The target is a DUF4442 domain-containing protein from a Gemmatimonadota bacterium.

Target sequence: MIPYTGTIRPLVLDWTAGSARVALADRRRVRNHLRSIHAVALTNLGEFASGLALVGGLGPGTQSIVTRLETRYHHKARGRLVAAGSAPVDPVDEECERLARAVIHDEEGRLVAEVVATWRLRPRPEAPA

Starting binder sequence: LKAEIARLERELTAAVDKYMHYALNGFPSKGSIADGERLAPLILALIKRLKVLREQLRKAEAQ

Structure prediction before any mutation:
Amino acid sequence: MIPYTGTIRPLVLDWTAGSARVALADRRRVRNHLRSIHAVALTNLGEFASGLALVGGLGPGTQSIVTRLETRYHHKARGRLVAAGSAPVDPVDEECERLARAVIHDEEGRLVAEVVATWRLRPRPEAPA
Amino acid sequence: LKAEIARLERELTAAVDKYMHYALNGFPSKGSIADGERLAPLILALIKRLKVLREQLRKAEAQ
């Protein structure tokens, strides 16, 4: 995996409970293998944005582990990308699974990819009130 | 203005990387939970400050 190693800077634009927006600049074009941002980078961006949305709503203390990632690719990624992550923020009373989602658009507003992450959640037994 | 924005963007990226490292590992210890509790408000403050600075830059460049 090469497109964003060491030089790609994902940048959080917004973060609230259940929502996040994350930008990925196309500063370093993928000239090694492809002329657009690599499919793996899109999945990682979507996981990152959707995960931020979820953990921002749950806060520290809730155990959260990704158990599944699914990505649908719609268009080649070029230029600056923005991932909009979202997740339900209901309290976690017992172990459960929850879906977090991200949609990724390019600077022309094209839908580039959609990412769905399945999270296993467990409450901390002694989380403060 | 552009230099300050870049500096704050680097600080934000570092703070979020650390927070997400803990979150993706499930906040495995009381120490990681405490770190997350310190980082979250810092991240939110940096996001808010950057929004203000970016709007100032936009107004300056819009004539």

All structures and outcomes here are computed predictions about the interface, not measurements.

Q: Binder Leu12, in the first helix, rests on target Val12, while loop residue Pro28 has no lasting contact. What do L12N and P28D do?

A: The modelled interface deteriorates. Asn12 meets target Leu11 and hydrogen-bonds to the Val12 backbone, and Asp28 grazes target Gln63 and Arg124. Binder Tyr19, Ile33 and Glu37 all lose target Pro60, which may outweigh the new bond.

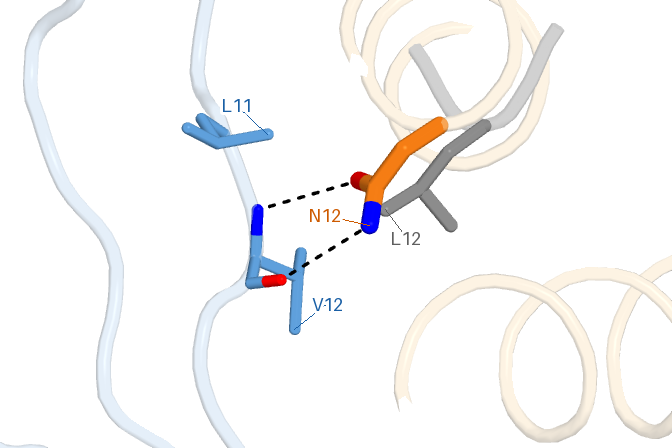
L12N, with the old side chain gray, the new one orange, and target Leu11 and Val12 blue. Here and below, any dashes link polar atoms that lie close in one sampled model; the text counts only contacts that most of the models share.

Q: Binder Val16 sits against target Val12, Phe48 and Leu52, and Arg54 brushes target Leu11 and Leu13. How does a variant with V16R and R54K fare?

A: It ranks far worse, and no reliable binding arrangement emerges. The likelier cause is Arg16, which puts a long, charged side chain into a hydrophobic patch.

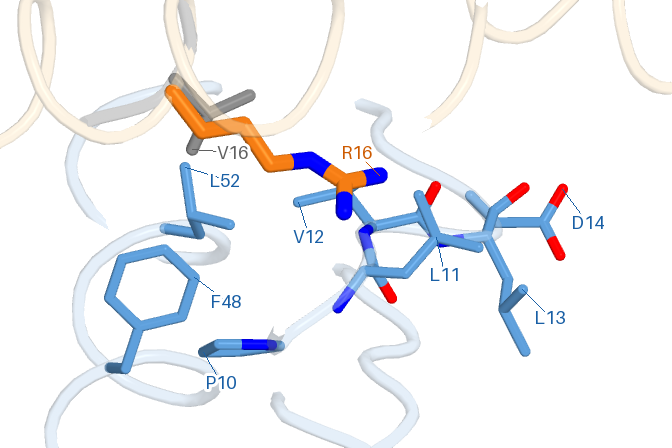
V16R laid onto the earlier design's pose, with target Val12, Phe48, Leu52 and neighbors.

Q: Binder Met20 touches target Phe48, Gly51 and Leu52. Ala23 touches target Val55, and its backbone hydrogen-bonds to target Ser64. What follows from M20W and A23L?

A: Predicted binding is about unchanged. Trp20 lies against target Glu47 and Phe48, and Leu23 against Gly51, Val55 and Trp119. Binder Leu12, Tyr19 and Leu24 lose target Val12, Pro60 and Trp119 respectively, so the added bulk seems only to trade contacts. The starting sequence remains the working design.

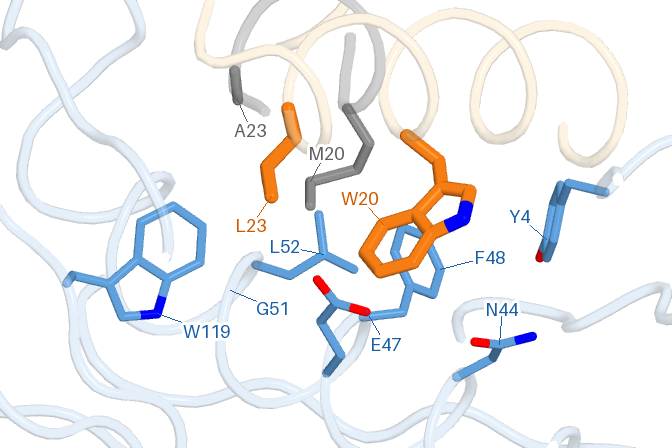
M20W and A23L, with target residues including Glu47, Phe48, Gly51 and Trp119.

Q: Binder Tyr19 contacts target Trp15, Val55 and Pro60, and Glu37, in the second helix, also meets Pro60. What is the effect of Y19L with E37L?

A: The predicted loss is large, and the binder cannot be placed with confidence. Leucine may lack the reach and flat face that let Tyr19 span this surface, though the substitution at 37 could contribute.

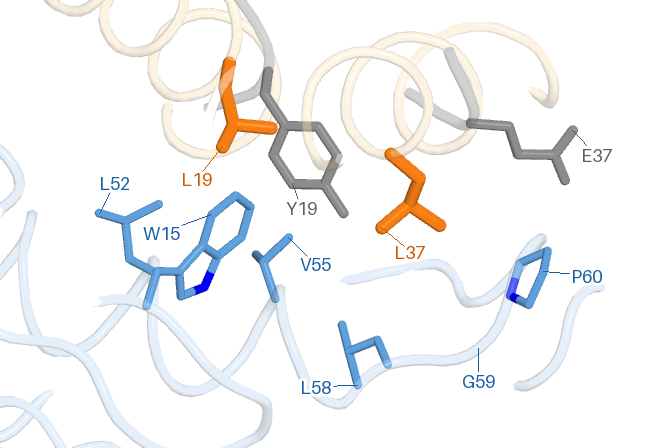
Y19L and E37L, with target Trp15, Val55, Pro60 and nearby residues.

Q: Binder Gly36 only skims target Pro60, while Glu37 lies against it. What happens with G36Y and E37Y?

A: The modelled interface improves, and this variant becomes the working design. Both tyrosines settle against Pro60, plausibly because aromatic faces stack well on a proline ring, though neither can be credited alone. Binder Tyr19 leaves Pro60, Met20 trades target Phe48 and Gly51 for Val55, and the Ala23 backbone gains a hydrogen bond to target Arg124.

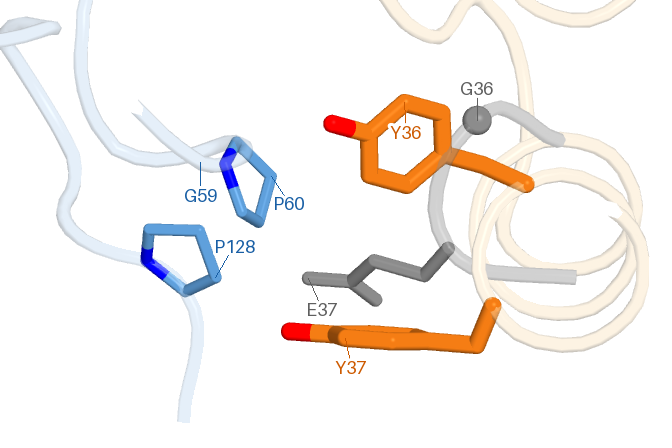
G36Y and E37Y, with target Gly59, Pro60 and Pro128.

Q: Binder Tyr36 now rests on target Pro60, and Lys51 forms a salt bridge with target Asp14. How do Y36L and K51N compare?

A: They give a much poorer predicted binder, in a shifted position. Leu36 still meets Pro60, but Asn51 merely grazes target Leu13. Binder Val16 loses target Leu52, Phe27 moves from target Pro60 to Gln63, and the Ala23 backbone bond switches from target Arg124 to Ser64. Removing the salt bridge may release an anchor, although the missing ring at 36 could also matter.

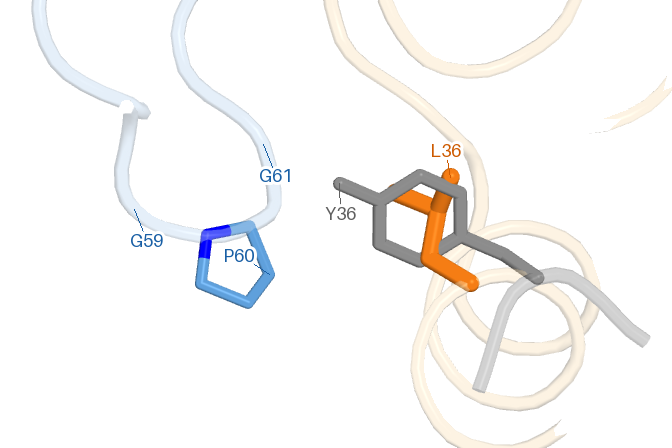
Y36L, with target Gly59, Pro60 and Gly61.

Q: Binder Leu12 contacts target Val12, and Ile43 contacts target Trp15. What do L12I and I43W bring?

A: This variant ranks far worse and has no dependable docked structure. A bulky Trp43 may not fit beside the target's tryptophan, and beta-branched isoleucine suits a helix less well than leucine. The pairing leaves the cause open.

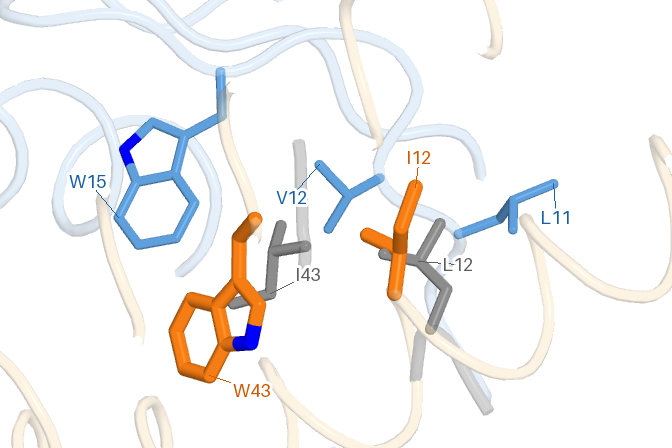
I43W and L12I, with target Leu11, Val12 and Trp15.

Q: Binder His21 has no stable contact with the target, and Leu44 leans on target Trp15. What results from H21D and L44K?

A: The ranking hardly moves, so neither is kept. Asp21 stays out of contact, and the binder's Ala23 backbone loses its bond to target Arg124. Lys44 still touches Trp15, probably because its hydrocarbon stem can stand in for leucine.

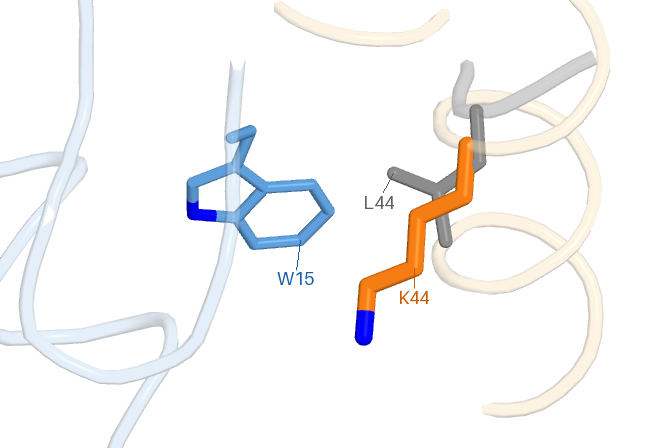
L44K, with target Trp15.

Q: Neither binder Leu1, at the chain's start, nor Pro41, within the second helix, steadily touches the target. What comes of L1M and P41A?

A: There is a predicted gain, and both substitutions join the working design. Neither new residue engages the target, but binder Tyr19 picks up target Leu52 and Phe27 picks up target Arg124. Replacing a helix-distorting proline may help the binder seat itself, though the contacts do not establish the cause.

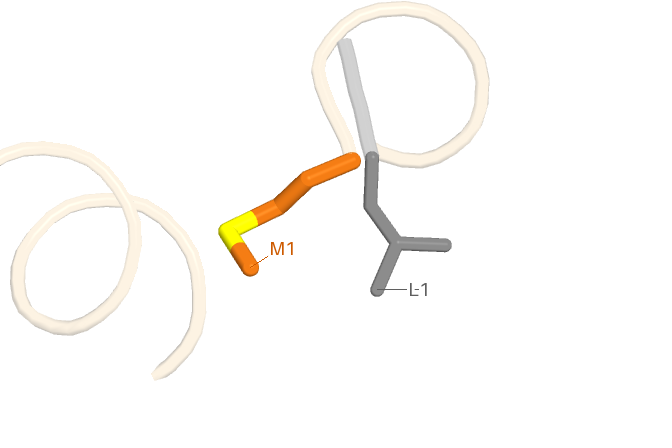
L1M, with no target residue close enough to be drawn.

Q: Binder His21 is still out of contact, and Arg54 lightly touches target Leu11 and Leu13. How does H21D fare alongside R54Y?

A: The variant ranks about level with the working design. Asp21 finds no partner and Tyr54 only brushes Leu11, suggesting that both positions are peripheral.

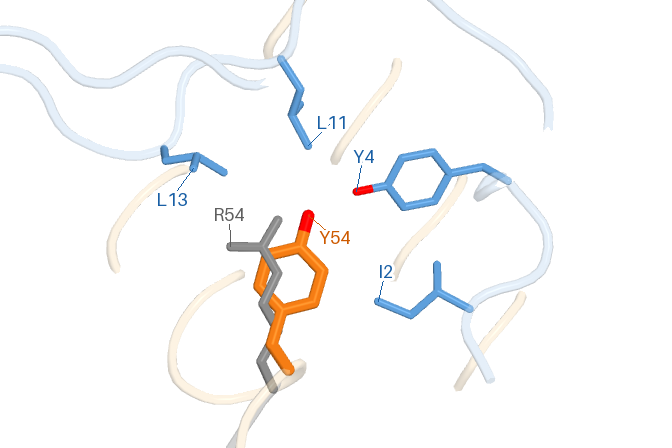
R54Y, with target Ile2, Tyr4, Leu11 and Leu13.

Q: Binder Ser32 has no regular target partner, while Leu44 meets target Trp15. What do S32D and L44K do together?

A: They make no appreciable difference to predicted binding. Asp32 remains free and Lys44 again holds Trp15. Binder Phe27 loses target Arg124, a contact that appears dispensable here.

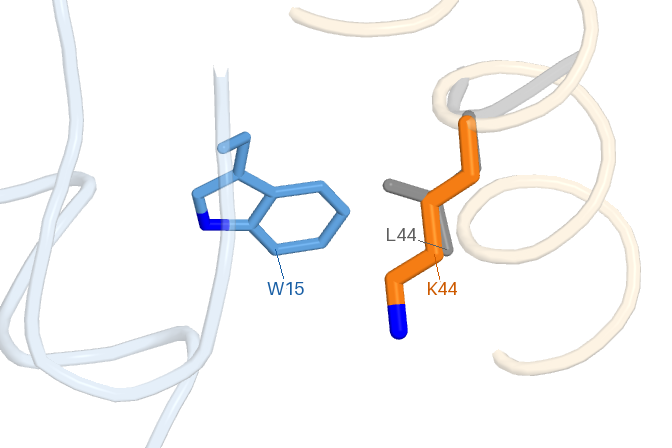
L44K, shown beside target Trp15.

Q: Binder Tyr36 lies on target Pro60 and Leu44 on target Trp15. What is the outcome of Y36F with L44K?

A: The modelled interface is about as good as before. Phe36 touches Pro60 only lightly, Lys44 keeps Trp15, and binder Tyr19 loses target Leu52. The hydroxyl of Tyr36 seems to contribute little.

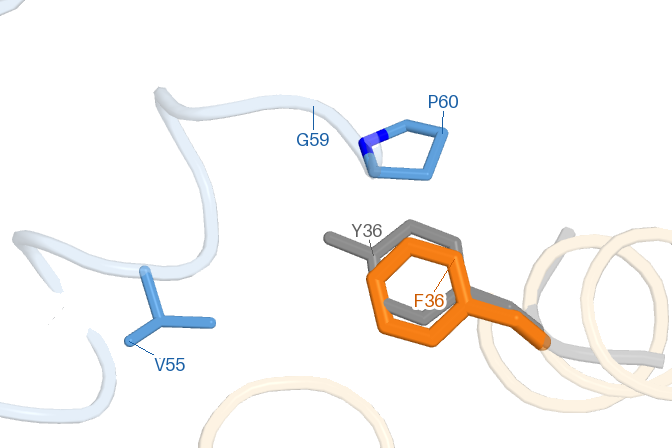
Y36F, with target Val55, Gly59 and Pro60.

Q: With binder Leu12 against target Val12 and Tyr36 against target Pro60, what follows from L12S and Y36F?

A: Predicted binding holds steady, and the working design stays. Phe36 covers target Gly59 and Pro60, while binder Ser12 and Val16 both lack contact with target Val12. Hydrophobic contact from position 12 thus looks optional, so its absence alone is unlikely to explain the earlier Asn12 variant.

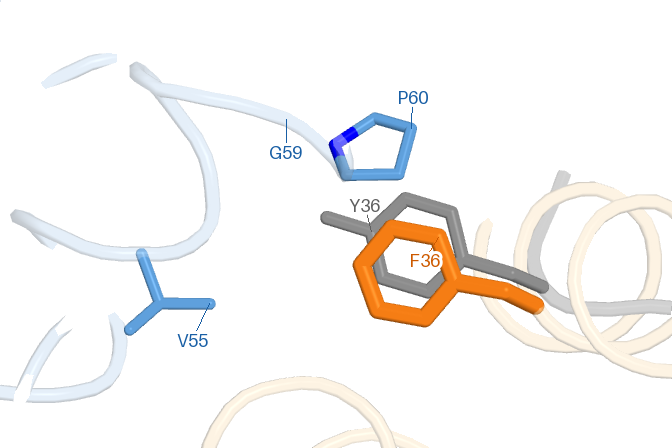
Y36F, shown beside target Val55, Gly59 and Pro60.

Q: Binder Met20 lies across target Leu52 and Val55, and Leu44 contacts target Trp15. What happens with M20I and L44F?

A: The pair is predicted to impair binding severely, leaving no trustworthy placement. Position 20 accepted tryptophan in another pairing, so isoleucine's branching near the backbone is a likelier problem than size. A rigid Phe44 might also crowd Trp15 where flexible lysine does not.

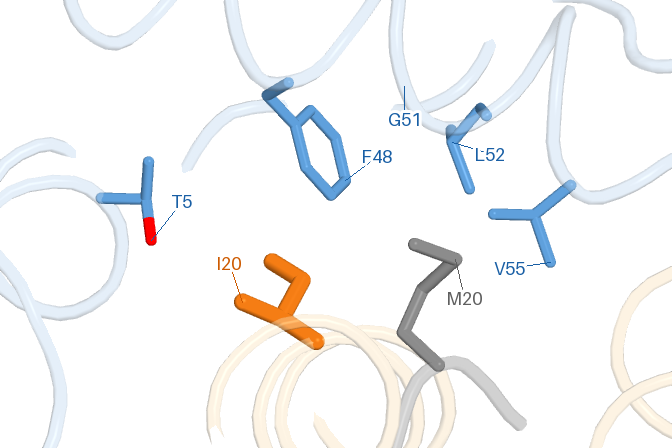
M20I, with target Thr5, Phe48, Gly51, Leu52 and Val55.

Q: Binder Lys30 touches target Ala129, and Ala40 sits against target Trp15. How do K30L and A40L fare?

A: The modelled interface deteriorates sharply. Leu30 loses touch with the target, while Leu40 still meets Trp15. Binder Tyr19, Ala23 and Phe27 lose target Leu52, Val55 and Arg124 respectively. The larger Leu40 may wedge the surfaces apart, though its effect is not separated from that of Leu30.

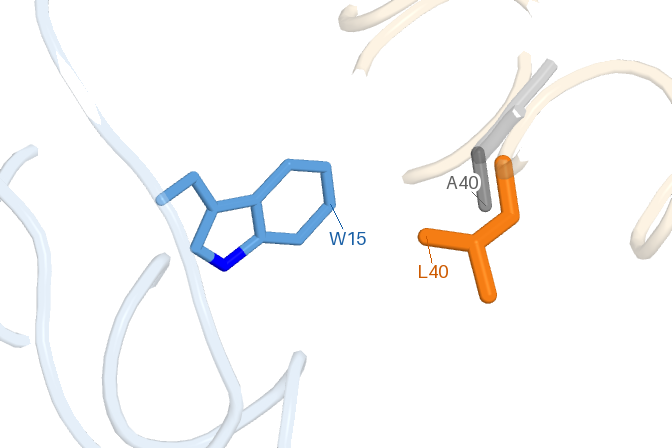
A40L, with target Trp15.

Q: Binder Leu44 contacts target Trp15, and Arg54 grazes target Leu11 and Leu13. What do L44V and R54K yield?

A: There is neither a predicted gain nor a loss. Val44 is apparently large enough to keep Trp15, and Lys54 skims Leu11. Tolerance of R54K here strengthens the inference that V16R caused the earlier large loss.

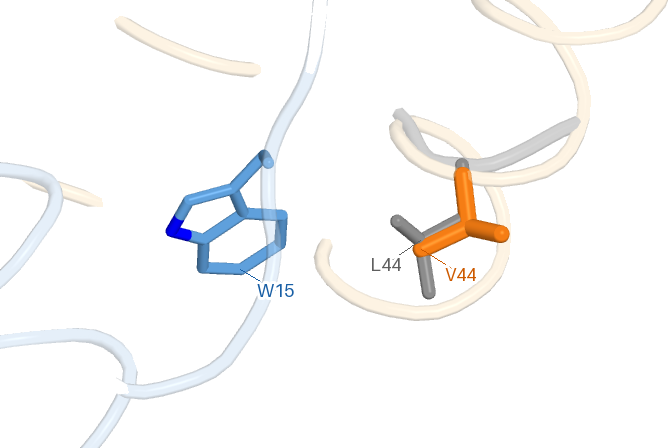
L44V, with target Trp15.

Q: Binder Leu12 meets target Val12, and Ile47 rests against target Asp14. What is the effect of L12Q and I47Y?

A: The variant is a far poorer predicted binder, and its position on the target is uncertain. Since position 12 tolerated polar serine, Tyr47 is the stronger suspect, perhaps crowding Asp14 and its salt bridge. The longer Gln12 cannot be excluded.

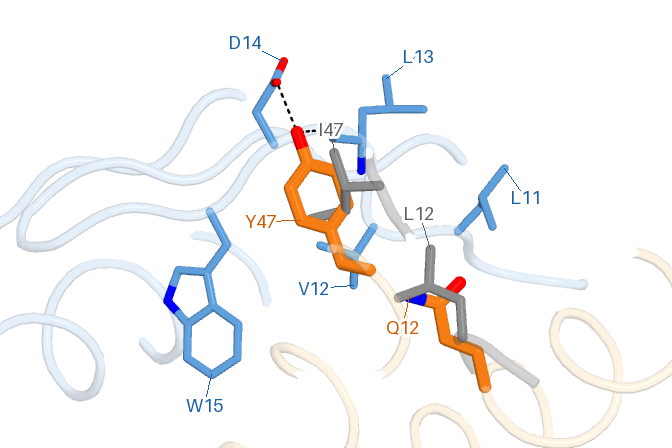
I47Y and L12Q, with target Leu11, Val12, Leu13, Asp14 and Trp15.

The best design overall carries L1M, G36Y, E37Y and P41A. It ranks far better than the start, and its interface is predicted with confidence.

Final binder sequence: MKAEIARLERELTAAVDKYMHYALNGFPSKGSIADYYRLAALILALIKRLKVLREQLRKAEAQ

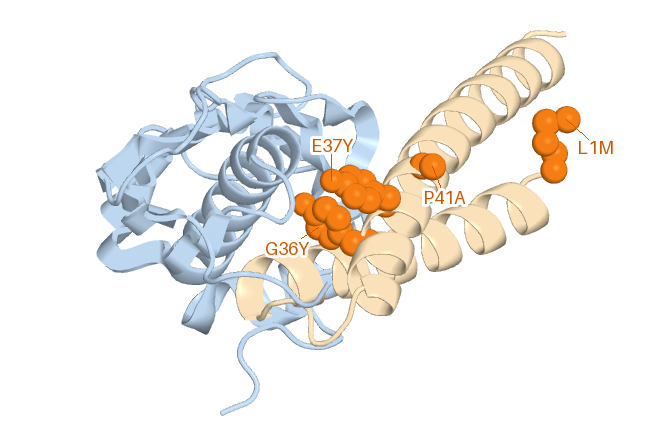
The final complex, with the target pale blue, the binder pale orange, and side chains that differ from the start as orange spheres.

Against this target, the predictions favor a hydrophobic face on the binder's first helix. Compact Val16 fits target Val12, Phe48 and Leu52, aromatic Tyr19 spans Trp15, Leu52 and Val55, and flexible Met20 covers Leu52 and Val55. Binder Ala23 and Leu24 extend this face to target Val55 and Trp119. Around target Pro60, the predictions favor aromatic rings, supplied by binder Phe27, Tyr36 and Tyr37, with phenylalanine also acceptable at 36.

On the binder's second helix, target Trp15 appears best served by small Ala40, aliphatic Ile43, and leucine, valine or lysine at 44. Binder Ile47 and positively charged Lys51 address target Asp14. Alanine at 41 is favored over proline, at least alongside Met1, while binder positions 21, 32 and 54 seem permissive.

The predictions argue against a charge at binder position 16, losing the ring at 19 or 36, beta-branching at 20, added bulk at 40, 43, 44 or 47, and removing the salt bridge from 51. Each of these cautions is an inference from paired substitutions.